Interface edits in a minibinder against the nuclease YqgF

The starting design is a 65-residue helical minibinder that lays its second and third helices against the pre-16S rRNA-processing nuclease YqgF from Thermoprotei. All structures and binding outcomes described here are computed predictions, and none has been measured.

Target sequence: MRDIKNLLRNSKVLIVIGDYKEYLKLDKLMAFLSLKDTEVVHIEDLAKFNLSFFDIILSTRKIDCIEADNVIVIKNTFHTLLDIVRVLTNKERLSRIVLGLDPGASKSGIVILADGVLIYSCSINREAIGKIREILSSLATYKNVDKITLRVGFQGLDVLADFLKESVIEGNDFIEFEVVNEADVKWMKDIYKEVFNDPDILSAFVIASSKGKPYEKST

Starting binder sequence: MEEIKKEIKETVKRWSEENKFTKHQTAVLRAFLQFLYDVYKEEGEEGLKKIEDDGEEFKRIIKRL

The predicted pose of the binder on its target:
């Protein structure tokens, strides 16, 4: 299974710090991505480095006089994660971002796949709607992707039905909505159960990984 | 402009050596000193009083790193 942390662990990464206030965002991102032993340099010291040595460069600001496809200027968290996958998989655009949801009575699983690469997962309490809106809003503004797909487990539809209908209705030609039958993904849970400790995240992952059926709005 | 960058560079070198900072800590220190200078240039000592919380946060980050 491909995930963003493993991609980065197998890559030569450089962190460039220019703006202190923007470094605070970078610091949180580095913790999330487990980048504690990564090369870090201040932008004024960058001339000491051969930038072509690195697979990816994460910077707090644009690096003047350098045109490299592997430089990412830190943005909001999800855009940066998506750009990391795009760069490390050698793509100018992602084909598909998938948000997989396993809404439950007490906990909800959330997974984001970028061209099949796991970039984010969490398990949140029953008040998942606010978090889902936050994630969808961020994904919807990402420009370097052909398609964004929301996949929801069939058993979770009652929990999210009105929210998802309203979000889809309000002008989201760009976001596809699919329903995944959990019976169709049961075999995949057995394969990945040793990879995911959290059963809600496991369920969201297999939902995200399976093509569903389009969800039709009520007229 | 270049004089200030030189002074910051020398200060970063001295403090990093005195405190045995890693490369990561040194890069953060340089960014923080540039931030302090920018505030002082714009608002003087009154500006520096307004960013006391940023100074405490910087200390926490350096200690964690």
């Amino acid at each position: 299974m491909r995930d963003i942390k493993n991609l980065l662990r197998n890559s030569k990464v450089l962190i460039v710090i220019g703006d202190y206030k923007e470094y605070l965002k970078l610091d949180k991102l580095m913790a999330f991505l487990s980048l504690k032993d990564t090369e870090v340099v201040h932008i004024e010291d960058l001339a000491k480095f051969n930038l072509s040595f690195f697979d990816i460069i994460l910077s707090t600001r644009k690096i003047d006089c350098i045109e490299a496809d592997n430089v990412i200027v830190i943005k909001n968290t999800f855009h940066t994660l998506l750009d990391i996958v795009r760069v490390l998989t050698n793509k100018e655009r992602l084909s598909r971002i998938v948000l997989g949801l396993d809404p439950g009575a007490s906990k909800s699983g959330i997974v984001i796949l970028a061209d099949g690469v796991l970039i984010y997962s969490c398990s949140i309490n029953r008040e998942a709607i606010g978090k889902i809106r936050e994630i969808l809003s961020s994904l919807a503004t990402y420009k370097n992707v052909d398609k964004i797909t929301l996949r929801v487990g069939f058993q979770g539809l009652d929990v999210l039905a009105d929210f998802l209908k309203e979000s889809v209705i309000e002008g989201n030609d760009f976001i596809e909505f699919e329903v995944v039958n959990e019976a169709d993904v049961k075999w995949m849970k057995d394969i990945y159960k040793e990879v995911f400790n959290d059963p809600d995240i496991l369920s969201a992952f297999v939902i995200a990984s399976s093509k569903g059926k389009p969800y039709e709005k009520s007229t | 402009m270049e004089e200030i960058k030189k002074e910051i560079k020398e200060t970063v070198k001295r403090w990093s050596e005195e405190n045995k900072f890693t490369k990561h800590q040194t890069a953060v220190l340089r960014a923080f000193l540039q931030f302090l200078y920018d505030v002082y240039k714009e608002e003087g000592e009154e500006g520096l009083k307004k960013i006391e919380d940023d100074g405490e946060e910087f200390k926490r980050i350096i200690k964690r790193l």

Binder helix 2 supplies most of the interface, running from a target strand that carries V40, V41 and H42 to a target helix that carries Y20, K21 and Y23. Binder helix 3 also meets that target helix. Salt bridges join binder K5, K23, R30, D54 and R64 to target E44, E39, D45, K21 and D27, respectively. Each candidate is made from the running best, initially the starting design, and compared with it.

The first candidate is H24F/R30K. Binder H24 hydrogen-bonds to target Y23 and touches target M30 and V40, while binder R30 lies against target H42 and E44 and pairs with target D45. The calculation strongly disfavors the candidate and finds no reliable placement for it. Phenylalanine cannot make the histidine's hydrogen bond, and lysine lacks arginine's broad guanidinium group, so either edit could be responsible.

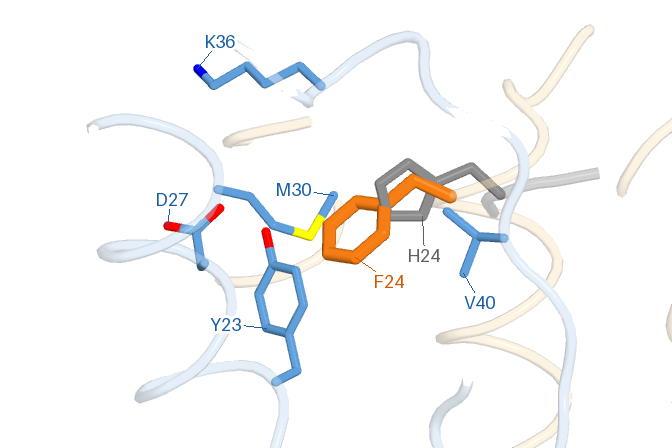
H24F near target Y23, M30 and V40, with the old side chain gray, the new one orange and target residues blue. The close-ups each come from a single predicted structure, whose polar contacts are dashed; the discussion ignores those that don't recur across predictions.

In K9R/R30W/A31I/E57Q, binder K9 has no steady partner, while binder R30 pairs with target D45, A31 touches target Y20 and E57 touches target L24. By the model, this candidate is much less likely to bind. Binder W30 only hydrogen-bonds to target D45, and the salt bridge passes to binder R9, close to the like charge of target K48. Binder I31 reaches target I17, Y20 and H42, but binder A27 slips from target V41 and H42 to V40, suggesting that the added bulk displaces helix 2.

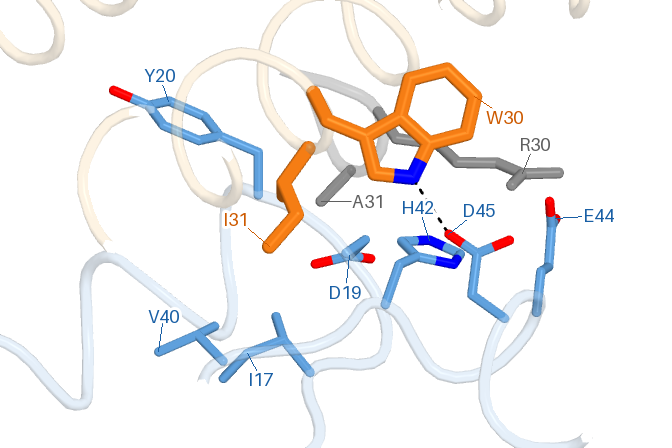
A31I and R30W with target I17, Y20, H42, E44 and D45.

V28L/R64Y replaces a valine resting on target Y23 and the arginine paired with target D27. It is strongly disfavored by the calculation. Binder L28 spreads over target Y20, Y23 and L24, and binder Y64 lies against target L24 and D27. The wider packing may not repay the lost salt bridge, or binder A27's departure from target V41 and H42.

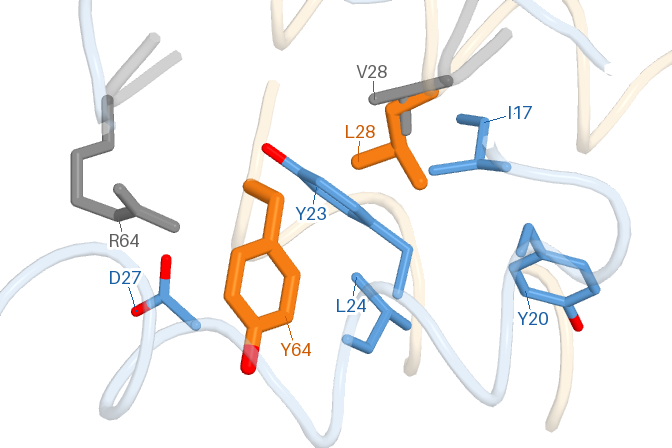
V28L and R64Y with target Y20, Y23, L24 and D27.

F32H/E57R changes side chains that contact target Y20 and L24, respectively. The model rates it much less likely to bind. Both new residues keep those partners, and binder F58 loses a backbone hydrogen bond to target Y20. So small a contact change does not explain the size of the drop, although histidine may be too polar a cover for the tyrosine ring.

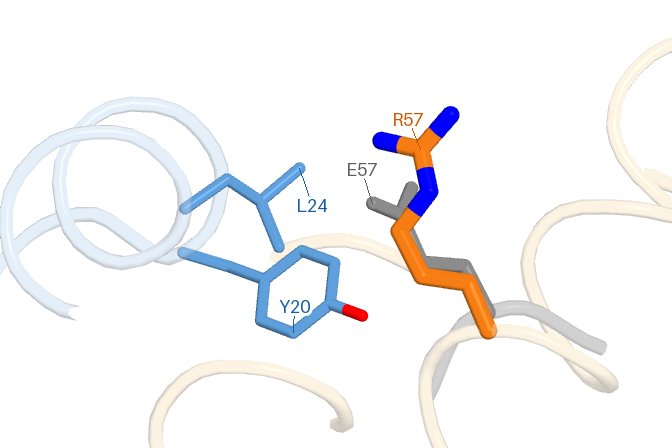
E57R beside target Y20 and L24.

F58I/R64K edits the phenylalanine on helix 3 that leans on target Y20, along with the arginine bridging to target D27. The calculation disfavors it heavily, and no dependable bound arrangement emerges. The positive charge survives, so the loss of the aromatic ring or of arginine's reach may be the cause.

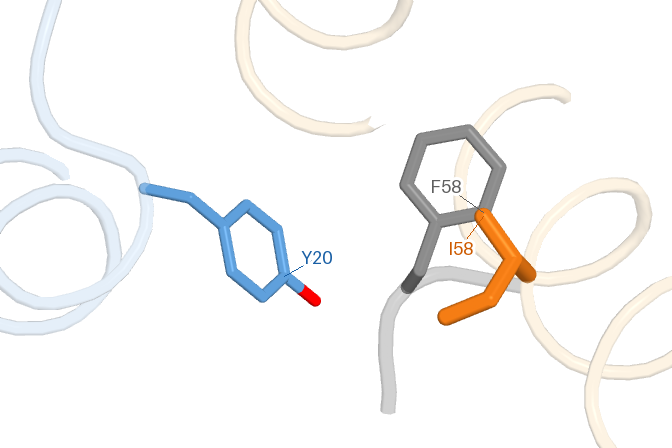
F58I beside target Y20.

In F35Y/E52K, binder F35 sits against target Y20 and K21, while binder E52 makes no lasting target contact. This candidate is more likely to bind, by the model, and both edits enter the running best. Binder Y35 keeps the same partners, and binder K52 gains none, so the contacts leave the gain unexplained. A hydroxyl may suit the partly polar surroundings, or the charge reversal may act at a distance.

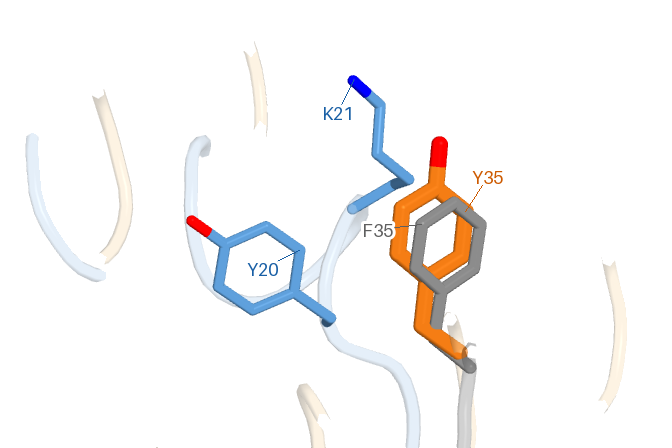
F35Y with target Y20 and K21.

The next candidate is V28T/A31Q/I61M/R64L. Binder V28, A31 and R64 engage target Y23, Y20 and D27, respectively, and binder I61 only grazes the same target helix. The candidate is strongly disfavored, with no convincing modelled complex. Polar groups in nonpolar packing sites and the removal of a salt bridge are plausible costs.

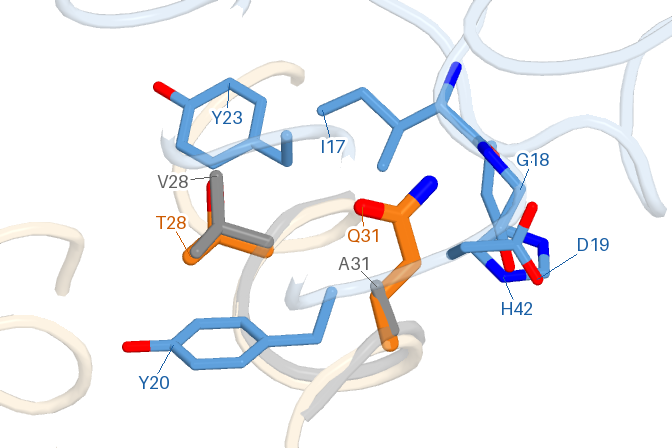
A31Q and V28T, laid onto the earlier design's pose, near target I17, Y20, Y23 and H42.

H24W/I51T replaces the histidine that, in the running best, hydrogen-bonds to target Y23 and touches target V40, plus an isoleucine with no steady target partner. By the model, it is less likely to bind. Binder W24 reaches target I15, M30, S34 and V40 but drops the bond to target Y23. Binder A27 leaves target H42, and binder F58 loses its hydrogen bond. The large ring may shift the helix, or threonine may weaken the binder's own packing.

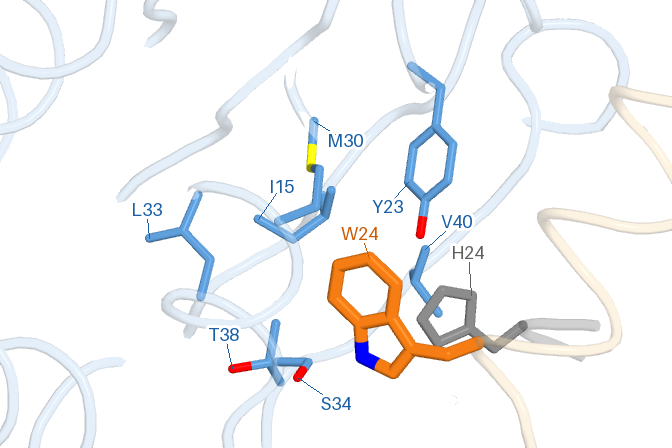
H24W among target I15, Y23, M30, S34 and V40.

E57R/F58L alters neighbors on helix 3 that touch target L24 and Y20, respectively. The calculation disfavors it. Both packing contacts persist, without the backbone hydrogen bond to target Y20. Leucine may match the tyrosine less well than phenylalanine does, which would fit the earlier isoleucine result, but the charge reversal could also contribute.

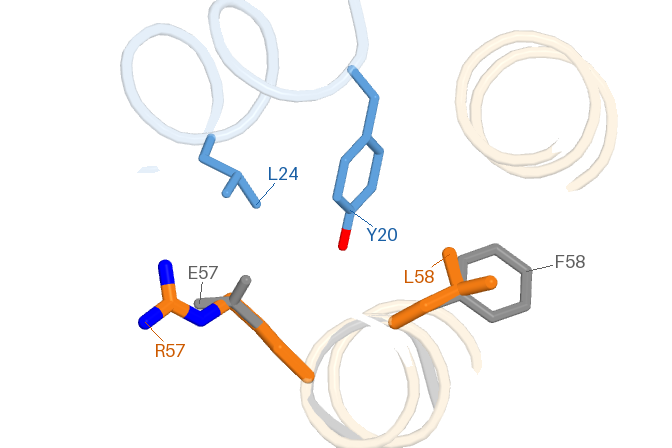
E57R and F58L with target Y20 and L24.

R30L/F32Y/Y35I/I61T changes the arginine paired with target D45, two aromatic residues on target Y20 and the isoleucine that skims the target helix. The model finds this candidate far less likely to bind and cannot place it with confidence. Removing both the charge at binder position 30 and the ring at 35 may loosen helix 2 from the target.

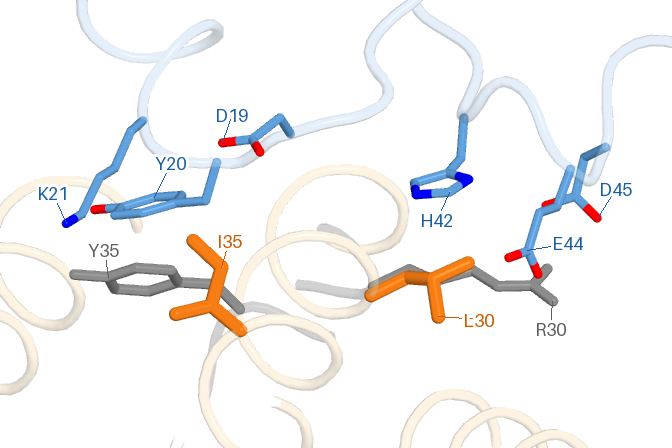
R30L and Y35I with target Y20, K21, H42, E44 and D45.

In K23R/F32M/I61V/L65V, binder K23 pairs with target E39, binder F32 rests on target Y20, and binder I61 and L65 only brush the target. The calculation strongly disfavors the result. Binder R23 and M32 retain the old partners, while V61 and L65V's valine settle on target L24 and Y23. However, binder E57 leaves target L24 and binder F58 loses its hydrogen bond, so the smaller side chains may reseat helix 3 unfavorably.

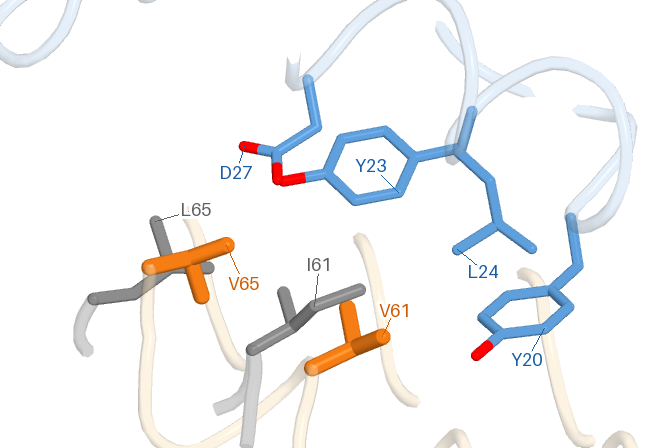
I61V and L65V near target Y20, Y23, L24 and D27.

R30L/F32W/Y35H/E57Y replaces the partner of target D45, two rings on target Y20 and the glutamate on target L24. It is much less likely to bind, by the model. Binder L30 keeps only target H42, while the other new residues retain their predecessors' partners. Binder K9 and Q34 gain links to target E44 and H42, but the salt bridges to target D45 and E39 disappear, which may cost more.

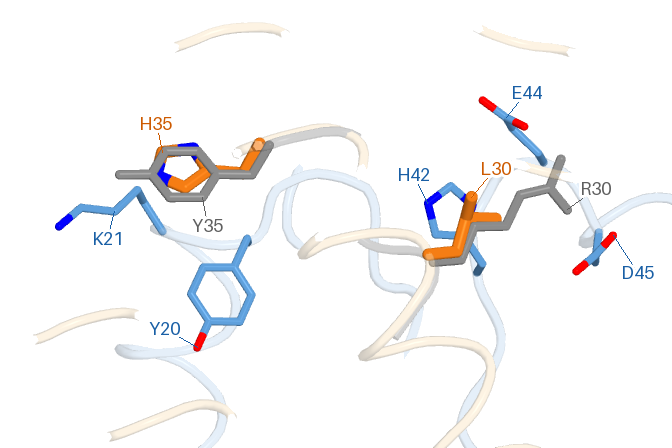
R30L and Y35H with target Y20, K21, H42, E44 and D45.

In W15I/H24W/A27V/Q34E, binder H24 contacts target Y23 and V40, binder A27 touches target V41 and H42, and binder W15 and Q34 lack steady target partners. The calculation favors this candidate, and all four edits join the running best. Binder W24 nestles among target I15, I17, Y23, M30 and V40 and hydrogen-bonds to the backbone of target T38. Binder V27 adds target I17 and V40 to the alanine's partners. Binder E34 hydrogen-bonds to target H42 despite the nearby negative charge of target E44, and binder K23 gains a bond to the backbone of target V40.

Because H24W also appears in a disfavored candidate, its value may depend on its companions, with valine perhaps keeping the helix against the strand. No edit is isolated, however. Binder F58 loses its hydrogen bond here too, so that bond seems dispensable.

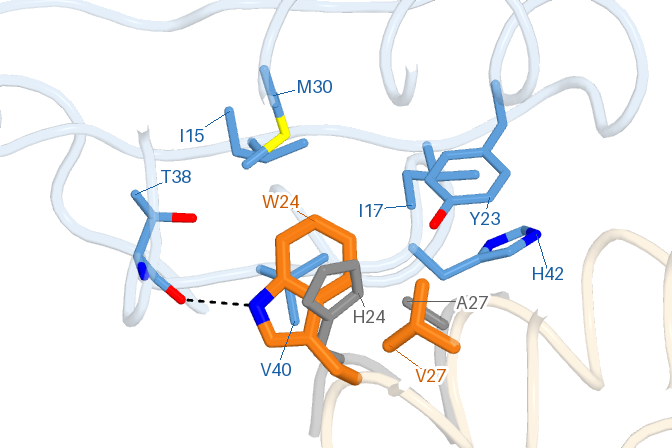
H24W and A27V among target I15, I17, Y23, M30, T38, V40 and H42.

V28F/A31W/D54V/F58V enlarges small residues facing target Y23 and Y20, removes the aspartate paired with target K21 and replaces a ring on target Y20. The model makes it far less likely to bind and offers no trustworthy pose. Crowding beneath helix 2 is a likely cause, possibly compounded by the losses on helix 3.

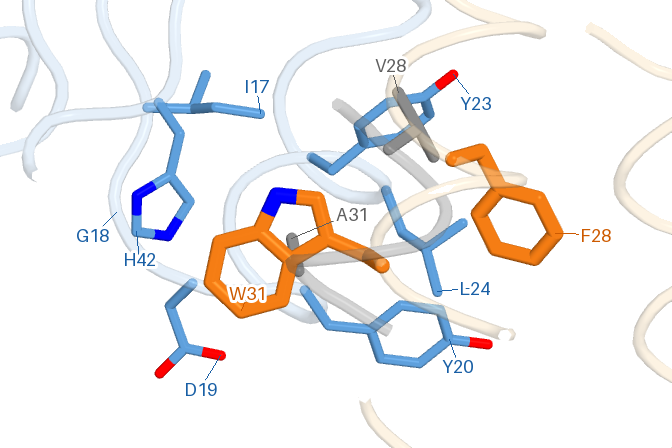
A31W and V28F near target I17, Y20, Y23, L24 and H42.

In K23H/F32N/E34R/L65F, binder K23 engages target E39 and V40, binder F32 touches target Y20, binder E34 bonds to target H42, and binder L65 lightly meets target Y23. The calculation strongly disfavors it, leaving its placement uncertain. The edits probably give up polar links to the strand along with nonpolar cover for target Y20.

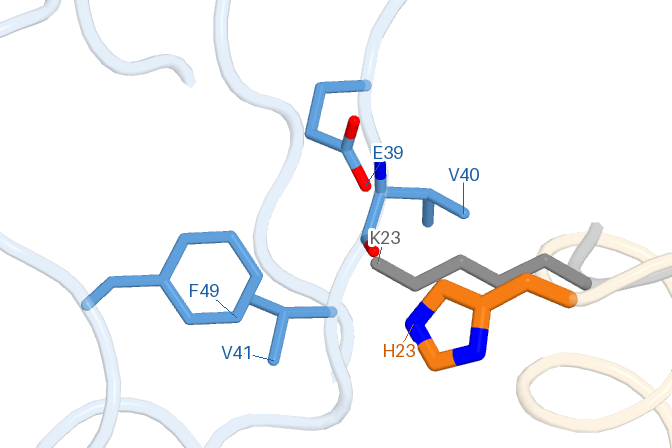
K23H, laid onto the earlier design's pose, near target E39, V40, V41 and F49.

The overall best carries W15I/H24W/A27V/Q34E/F35Y/E52K. By the model, it is much more likely to bind than the starting design, and its interface is predicted with confidence.

Final binder sequence: MEEIKKEIKETVKRISEENKFTKWQTVVLRAFLEYLYDVYKEEGEEGLKKIKDDGEEFKRIIKRL

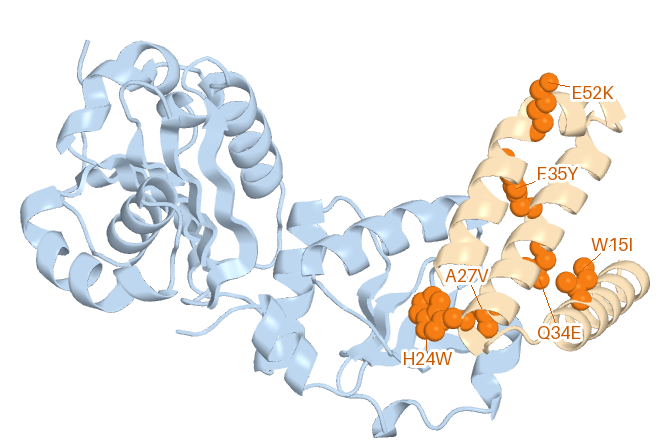
The final complex, with the target pale blue, the binder pale orange and side chains that differ from the start as orange spheres.

Against this target, the predictions favor a helix that fills the nonpolar patch around target I15, I17, M30 and V40, here with tryptophan at binder position 24 together with valine at 27. A hydrogen-bonding residue at binder position 34 meets target H42. Around target Y20 and Y23, the favored pattern is small nonpolar side chains at binder positions 28 and 31, phenylalanines at 32 and 58, and tyrosine at 35. Complementary charges complete the interface, with binder K5, K23, R30 and R64 facing the target's acidic residues and binder D54 facing target K21. The predictions disfavor candidates that enlarge binder positions 28 or 31, replace the phenylalanines at 32 or 58, or exchange the arginines at 30 or 64, even when new contacts appear. Since every candidate combines edits, these preferences for individual positions remain inferences.